# Design review of a minibinder against a gammaproteobacterial histidine kinase

Histidine kinase target: MISPSTAFGVFDWLRQVLRAAPGDLDQVPLAWARLDVDGCIRQLNSGWYELTGHRLSHCLGQPLANFLHPADVQAWSQALGQLRPARTEVLLLRYLTCSGERRWVEVRLRRRLGGFVASLGDITGQIQRRQSLQASHRSLSNLLDGLPMMVYRCRNNRHWSMEYVSAGCQELTGYRPEQLLDSRSLTFNDLIHPDDREHVWAEVQAGLQAQRAFVFDYRLLCADGQEKRVREHGNGIYAANGEVLGLEGVVLASA

Starting minibinder: RGFRFTPEKLEEFLDKFRFLLRENLDDATILAAVMKVIAYENDDEELYREITRRQRELVEEFRQ

Predicted starting complex, target first:
């Protein structure tokens, strides 16, 4: 007889046997720019040269848009025109260095008296790693698409914020994976029958405290309004010091 | 409901697992667990042990 803890111990075993692979992100100094009301550069810090290769004196007085990839200029212009006072706008834009190299930057834009202030952080390495992981996830997703189960990875929080959800969630719940990811429009907790939410929380926390796999049943409220009984096989993801980094597992319809 | 492995499908999953061990350990871990959950939900102890053995062999192959 296969026990629940035996079925899901593989997550912990494999990681222990192969050692956890570190996810390292390179960081570079932030560039800062003060802009006038037309988006022209009035002040820069030394981080600008490190980011773009352009000398600061060459850039002063020019629109910041001159240094953007052409495809992103309109989004930038719209952000400048639509930015509300006291709000920070966050944009992901491509910059061209003086050598023509493309860099992804996260721009945090805030209105101030007489113009704007922007910080620019190079996230090219982070984007490239995310794209590599997304390609791997697509390959796994293709294999899992035919299975009648939702495979997930999520955070240990009251929303059960999903970091990965397989396509099987659509047949199981009626919602597409992108609707559940990062809890942008809908959280997985919202799908749990209200009377079962505390039961689910308790089962997971008990398994995490014992550092054991958890297997339990509960009810989901599907997109079509129907209730569905499901079974979850889950396990914690733990750091070396025992801290819970997240959860992973599967959810499937139960009889 | 009862998704069940054909021999061909099982080999497909194991080949992908071998691949993922090199490419993305997190994804390899997920796939390994999924294979075992399938055997568990079918109450198939023999398949569960066979999958476990095959996965261990592939991990040892990878580590060499």
């Amino acid at each position: 007889m296969i026990s629940p803890s035996t079925a899901f111990g593989v997550f912990d075993w494999l990681r222990q046997v192969l050692r956890a692979a570190p996810g390292d992100l390179d960081q570079v100094p932030l560039a800062w720019a003060r802009l006038d009301v037309d988006g022209c550069i009035r002040q820069l810090n030394s981080g600008w040269y490190e980011l773009t290769g352009h000398r600061l004196s060459h850039c002063l007085g020019q629109p910041l848009a001159n240094f953007l990839h052409p495809a992103d200029v309109q989004a930038w212009s719209q952000a400048l025109g639509q930015l509300r006072p006291a709000r920070t706008e966050v944009l992901l834009l491509r910059y061209l260095t003086c050598s023509g190299e493309r860099r992804w930057v996260e721009v945090r834009l805030r209105r101030r008296l007489g113009g704007f202030v922007a910080s620019l952080g190079d996230i090219t390495g982070q984007i490239q790693r995310r794209q590599s992981l997304q390609a791997s996830h697509r390959s796994l997703s293709n294999l899992l698409d035919g299975l009648p189960m939702m495979v997930y990875r999520c955070r240990n929080n009251r929303h059960w914020s999903m970091e990965y959800v397989s396509a099987g969630c659509q047949e199981l719940t009626g919602y597409r994976p992108e609707q559940l990811l990062d809890s942008r429009s809908l959280t997985f907790n919202d799908l749990i029958h209200p009377d079962d939410r505390e039961h689910v929380w308790a089962e997971v926390q008990a398994g995490l405290q014992a550092q054991r796999a958890f297997v339990f049943d509960y009810r989901l409220l599907c997109a079509d309004g129907q209730e569905k009984r499901v079974r979850e096989h889950g396990n914690g993801i733990y750091a070396a010091n025992g801290e819970v980094l997240g959860l992973e597992g599967v959810v499937l319809a139960s009889a | 409901r009862g998704f069940r492995f054909t021999p061909e499908k099982l080999e497909e999953f194991l080949d992908k697992f071998r691949f993922l061990l090199r490419e993305n350990l997190d994804d390899a871990t997920i796939l390994a667990a999924v294979m075992k959950v399938i055997a568990y939900e079918n109450d198939d102890e023999e398949l569960y042990r066979e999958i476990t053995r095959r996965q261990r062999e592939l991990v040892e192959e990878f580590r060499q």

All structures and binding outcomes here are computed predictions, with no experimental measurement behind them.

## Helix 2 and its flanking contacts

The first candidate made two substitutions in helix 2 of the binder, V34F and V37D. The predicted outcome for binding was a decline, and the starting design remained the incumbent. V34 had rested against target L144 and V151, and V37 against target F8, H233 and V250. The candidate could not be placed reliably. Crowding by the ring or burial of a charge could have been responsible.

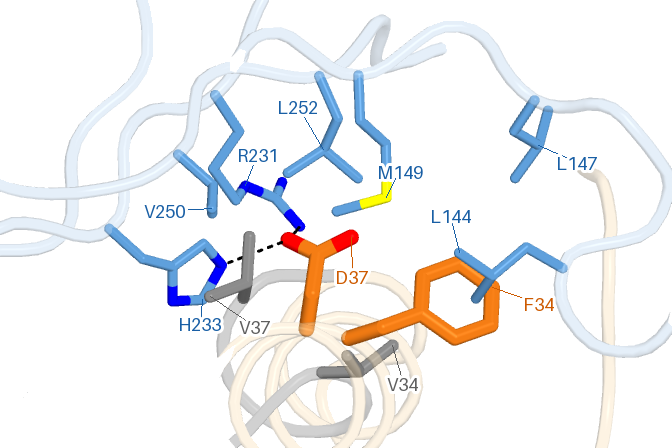
V34F and V37D near target L144, H233 and V250, with old side chains gray, new ones orange and target residues blue. Here and below, any dashes link polar atoms that lie close in one sampled model; the discussion ignores those that don't recur across predictions.

The predicted effect of R1M with Y40F was stronger binding, and both were carried forward. In the binder's opening loop, arginine had only grazed target P148, whereas methionine lay against P148, M149 and L252, a nonpolar patch plausibly better suited to it. On helix 2, F40 kept the tyrosine's contacts with target I2, A7 and H233, though not P4. Neither substitution was tested alone.

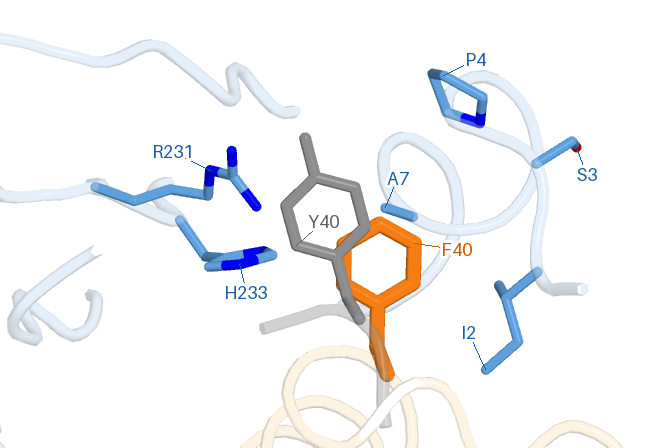
Y40F beside target I2, P4, A7 and H233.

In this binder, L21V, A28E and R63A together were predicted to reduce binding sharply. Positions 21 and 63, on helices 1 and 3, lost faint contacts with target L18, V17 and A20, while position 28 engaged nothing steadily in either form. Elsewhere, binder E23 lost its hydrogen bond to target S132, binder M1 left target P148, and binder L25 replaced N24 against target L133. The slight contacts of the substituted residues did not explain so large a drop.

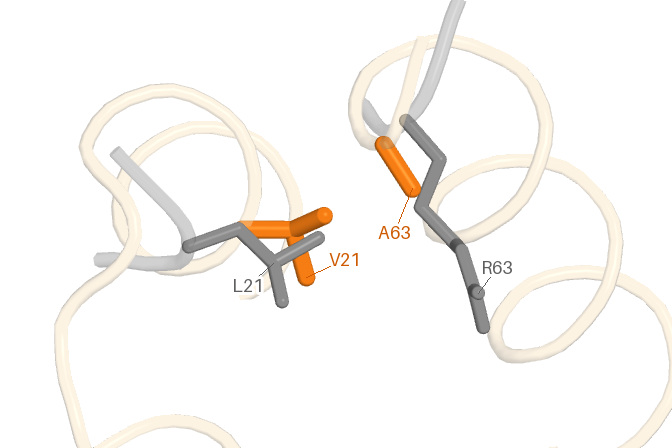
L21V and R63A, with the old binder overlaid on the new pose and no target residue near enough to draw.

The next candidate combined N24D, A28S and E41S. The computed outcome was a steep decline in binding. Loop residue N24 had touched target L133, while E41 on helix 2 had formed a salt bridge with target R231 and a hydrogen bond with H233. Serine lacks glutamate's reach and charge, making E41S a reasonable suspect, but the substitutions were not separated and no dependable complex emerged.

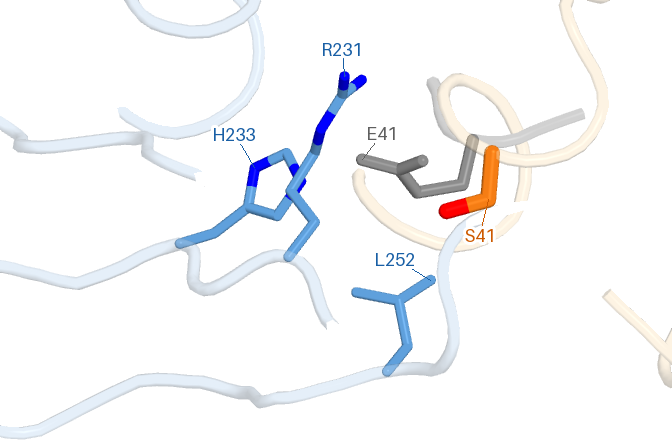
E41S with target R231, H233 and L252.

## Helix 2 along the target's strands

The expected effect of D26T was binding neither stronger nor weaker, so the incumbent stayed. At the start of helix 2, aspartate had made a salt bridge with target R19, whereas threonine only brushed target R153 and E248. That bridge apparently contributed little.

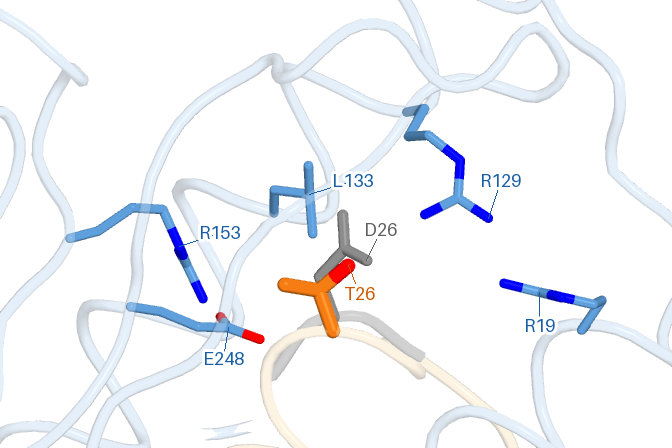
D26T amid target R19, R153 and E248.

On its own, I30L was predicted to boost binding greatly, and it joined the incumbent. Isoleucine had contacted target E248; leucine kept that contact and also reached V151. The two side chains are equal in size, but leucine branches farther from the backbone, which probably fitted the target's strands better and also tends to favor a helix.

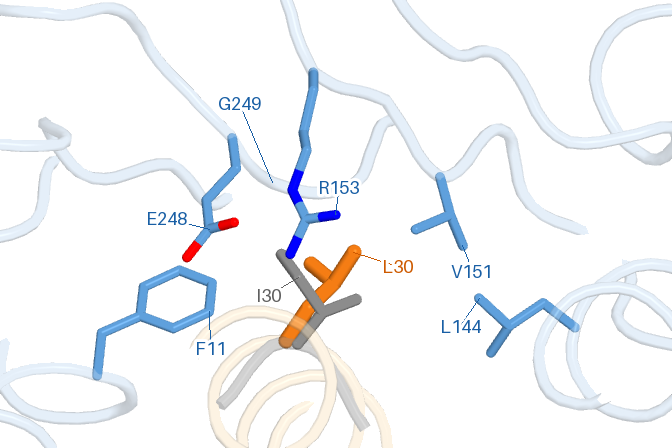
I30L facing target V151, R153 and E248.

A single substitution followed, V37N. The modelled outcome was a large decline in binding. Asparagine sat against target H233 and V250 just as valine had, so the contacts alone offered no explanation. The likely cost was burying a polar amide without good hydrogen-bond partners.

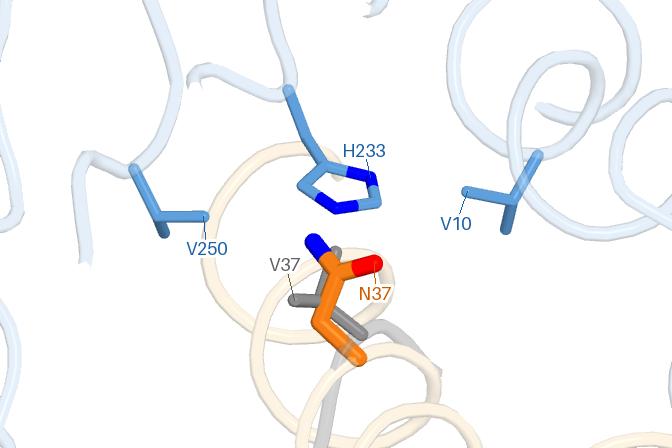
V37N next to target V10, H233 and V250.

The predicted effect of I38L, F40L and Q55K was much weaker binding. L38 retained target L147 and added M149, and position 55 on helix 3 had no stable contact either way. L40, however, lost target I2 and A7 and scarcely reached H233. Binder M1 and N24 also lost target M149 and L133, respectively. Removal of the ring at 40 was a plausible cause, though not an isolated one.

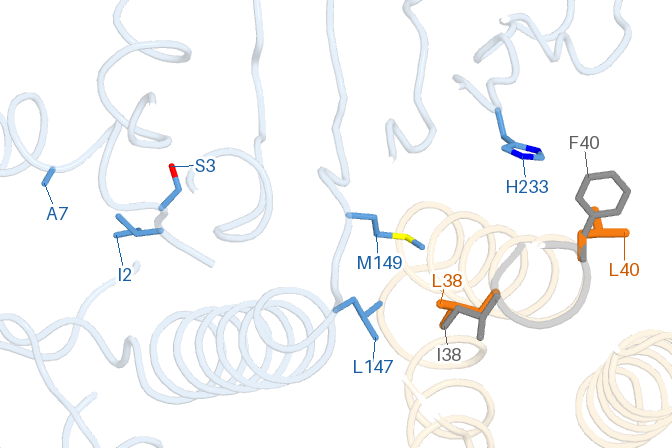
I38L and F40L among target I2, A7, L147, M149 and H233.

Paired in one candidate, V37N and A39G were predicted to reduce binding severely. V37 had lain against target H233 and V250, and A39 had just skimmed target I2; the candidate had no trustworthy placement. Since V37N alone had caused a large drop, any added cost from glycine loosening the helix could not be judged.

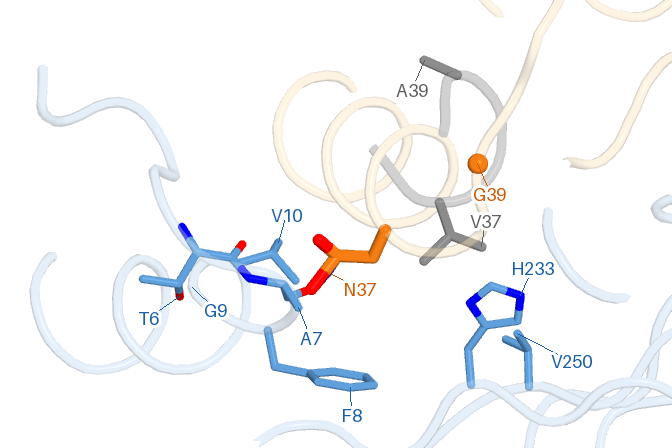
V37N and A39G near target A7, F8, H233 and V250.

## The target's helical face and neighboring strands

Another candidate carried K16R, L31E and E41Q. The predicted outcome was a major decline in binding. K16 on helix 1 had hydrogen-bonded to target S139 and leaned on L143, L31 on helix 2 had covered target L140, and E41 had paired with target R231. No reliable arrangement was found for the new residues. A charge against L140 and the loss of the salt bridge were both credible causes.

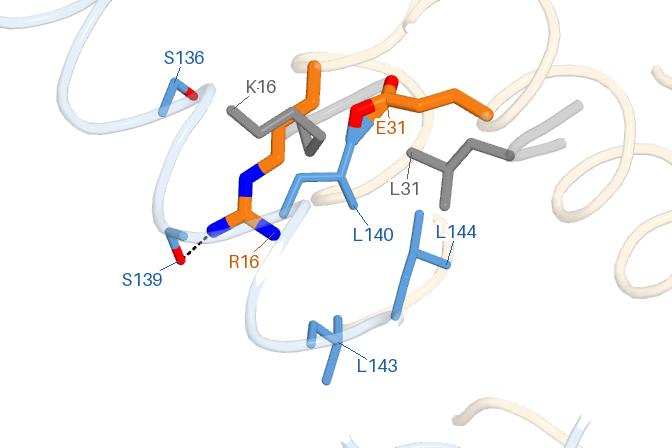
K16R and L31E alongside target S139, L140 and L143.

The expected effect of F19Y, T29R and A33F was stronger binding, and this candidate became the incumbent. On helix 1, Y19 met target S136, where phenylalanine had made no lasting contact. On helix 2, R29 exchanged target R15 for L18, I237 and a salt bridge with E248, despite the like charge of nearby R153. F33 kept target F11 and extended to H233, G234 and G249, probably using room left by the glycines. Binder L20, T52 and R56 also gained contacts with target S136, V10 and W13, respectively. No single substitution could be credited.

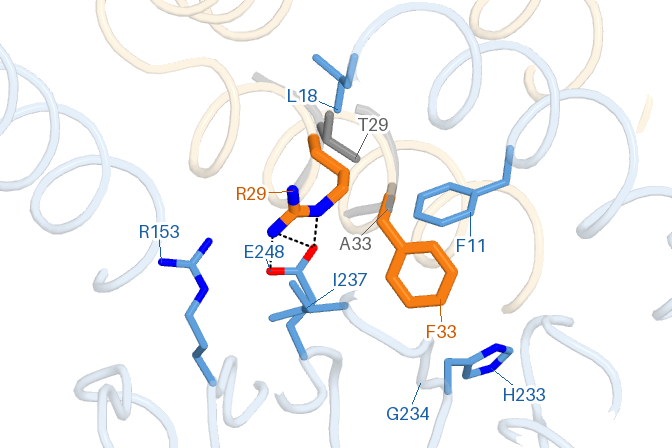
T29R and A33F with target F11, L18, H233, I237 and E248.

## The interface rim and central helix

In this binder, F3W was predicted to leave binding essentially unaltered, and it was not retained. Either ring in the opening loop lay against target L147 and P148, so the larger one found no new partner. Binder T52 lost touch with target V10.

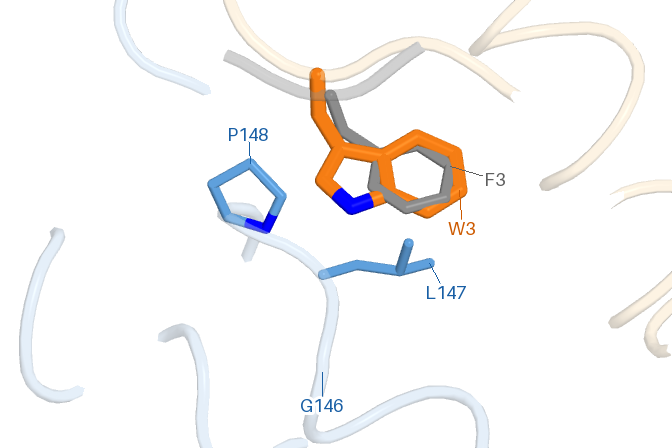
F3W beside target G146, L147 and P148.

Two substitutions were then made in helix 2, D27Y and F33S. The computed outcome for binding was a decline. Y27 preserved the hydrogen bond to target H137 and contact with L140, and added S136, but the salt bridge to target R153 passed to binder D26. S33 gave up the ring's partners and only grazed target N235. Binder Y19, L20 and N24 also lost contacts along the target helix. Either substitution could have contributed.

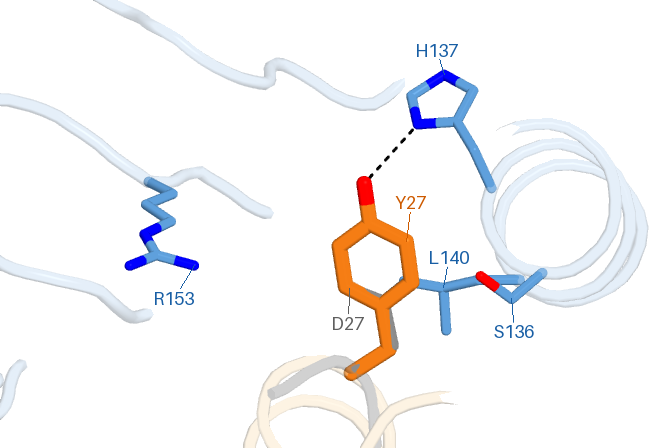
D27Y among target S136, H137, L140 and R153.

The modelled effect of D43E with E45L was binding neither stronger nor weaker, and the incumbent was kept. Loop position 43 lost its contact with target M1, while L45 on helix 3 touched target I2 as glutamate had. Binder T52 slipped from target V10. This edge of the interface seemed tolerant.

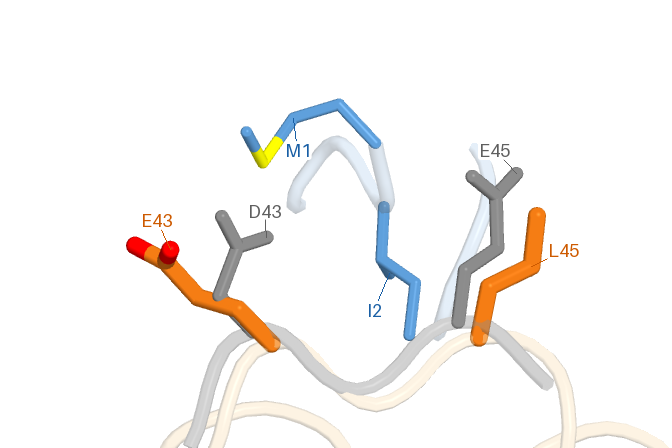
D43E and E45L by target M1 and I2.

Together, D26E, L30Y and F40V were predicted to reduce binding greatly. Position 26 lost a backbone hydrogen bond to target R153. Y30 kept target V151 and E248 and hydrogen-bonded to the backbone of Y152 and G249, but lost Y164. V40 left target I2, S3, P4 and A7 and hardly reached H233. Binder R29, F33 and V34 shed contacts too, suggesting that helix 2 sat less well despite the new hydrogen bonds.

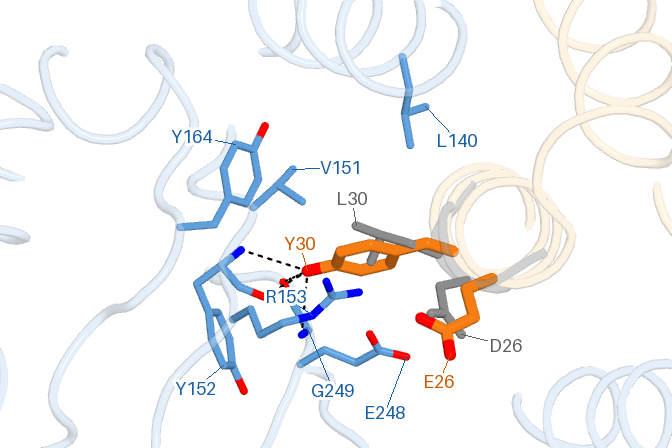
D26E and L30Y near target V151, Y152, R153, Y164 and G249.

## The whole interface

The best design carried R1M, F19Y, T29R, I30L, A33F and Y40F. It was predicted to bind far better than the start, with a confidently modelled interface.

Its sequence: MGFRFTPEKLEEFLDKFRYLLRENLDDARLLAFVMKVIAFENDDEELYREITRRQRELVEEFRQ

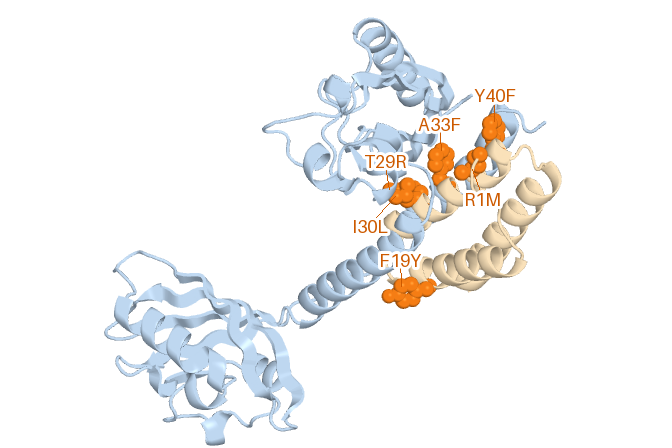
The final complex, with the target pale blue, the binder pale orange and side chains differing from the start as orange spheres.

The predictions favored a binder whose helix 2 presents a nonpolar face to the target. The clearest evidence, from single substitutions, was for leucine over isoleucine at 30, against target V151, and valine over asparagine at 37, against target H233 and V250. Binder L31, V34 and I38 completed that face, with F3 and F13 also covering target L147.

Combined substitutions gave more tentative support to phenylalanine at binder positions 33 and 40, methionine at 1 and tyrosine at 19. They likewise favored complementary charges around the core: binder D27 with target R153, binder R29 with target E248, and binder E41 with target R231.

Binder positions 3, 26, 43 and 45 showed some tolerance. The predictions argued most directly against a polar residue at 37 and, less certainly, against shrinking 33 or 40, putting bulky rings at 27, 30 or 34, charging 31 or neutralizing 41.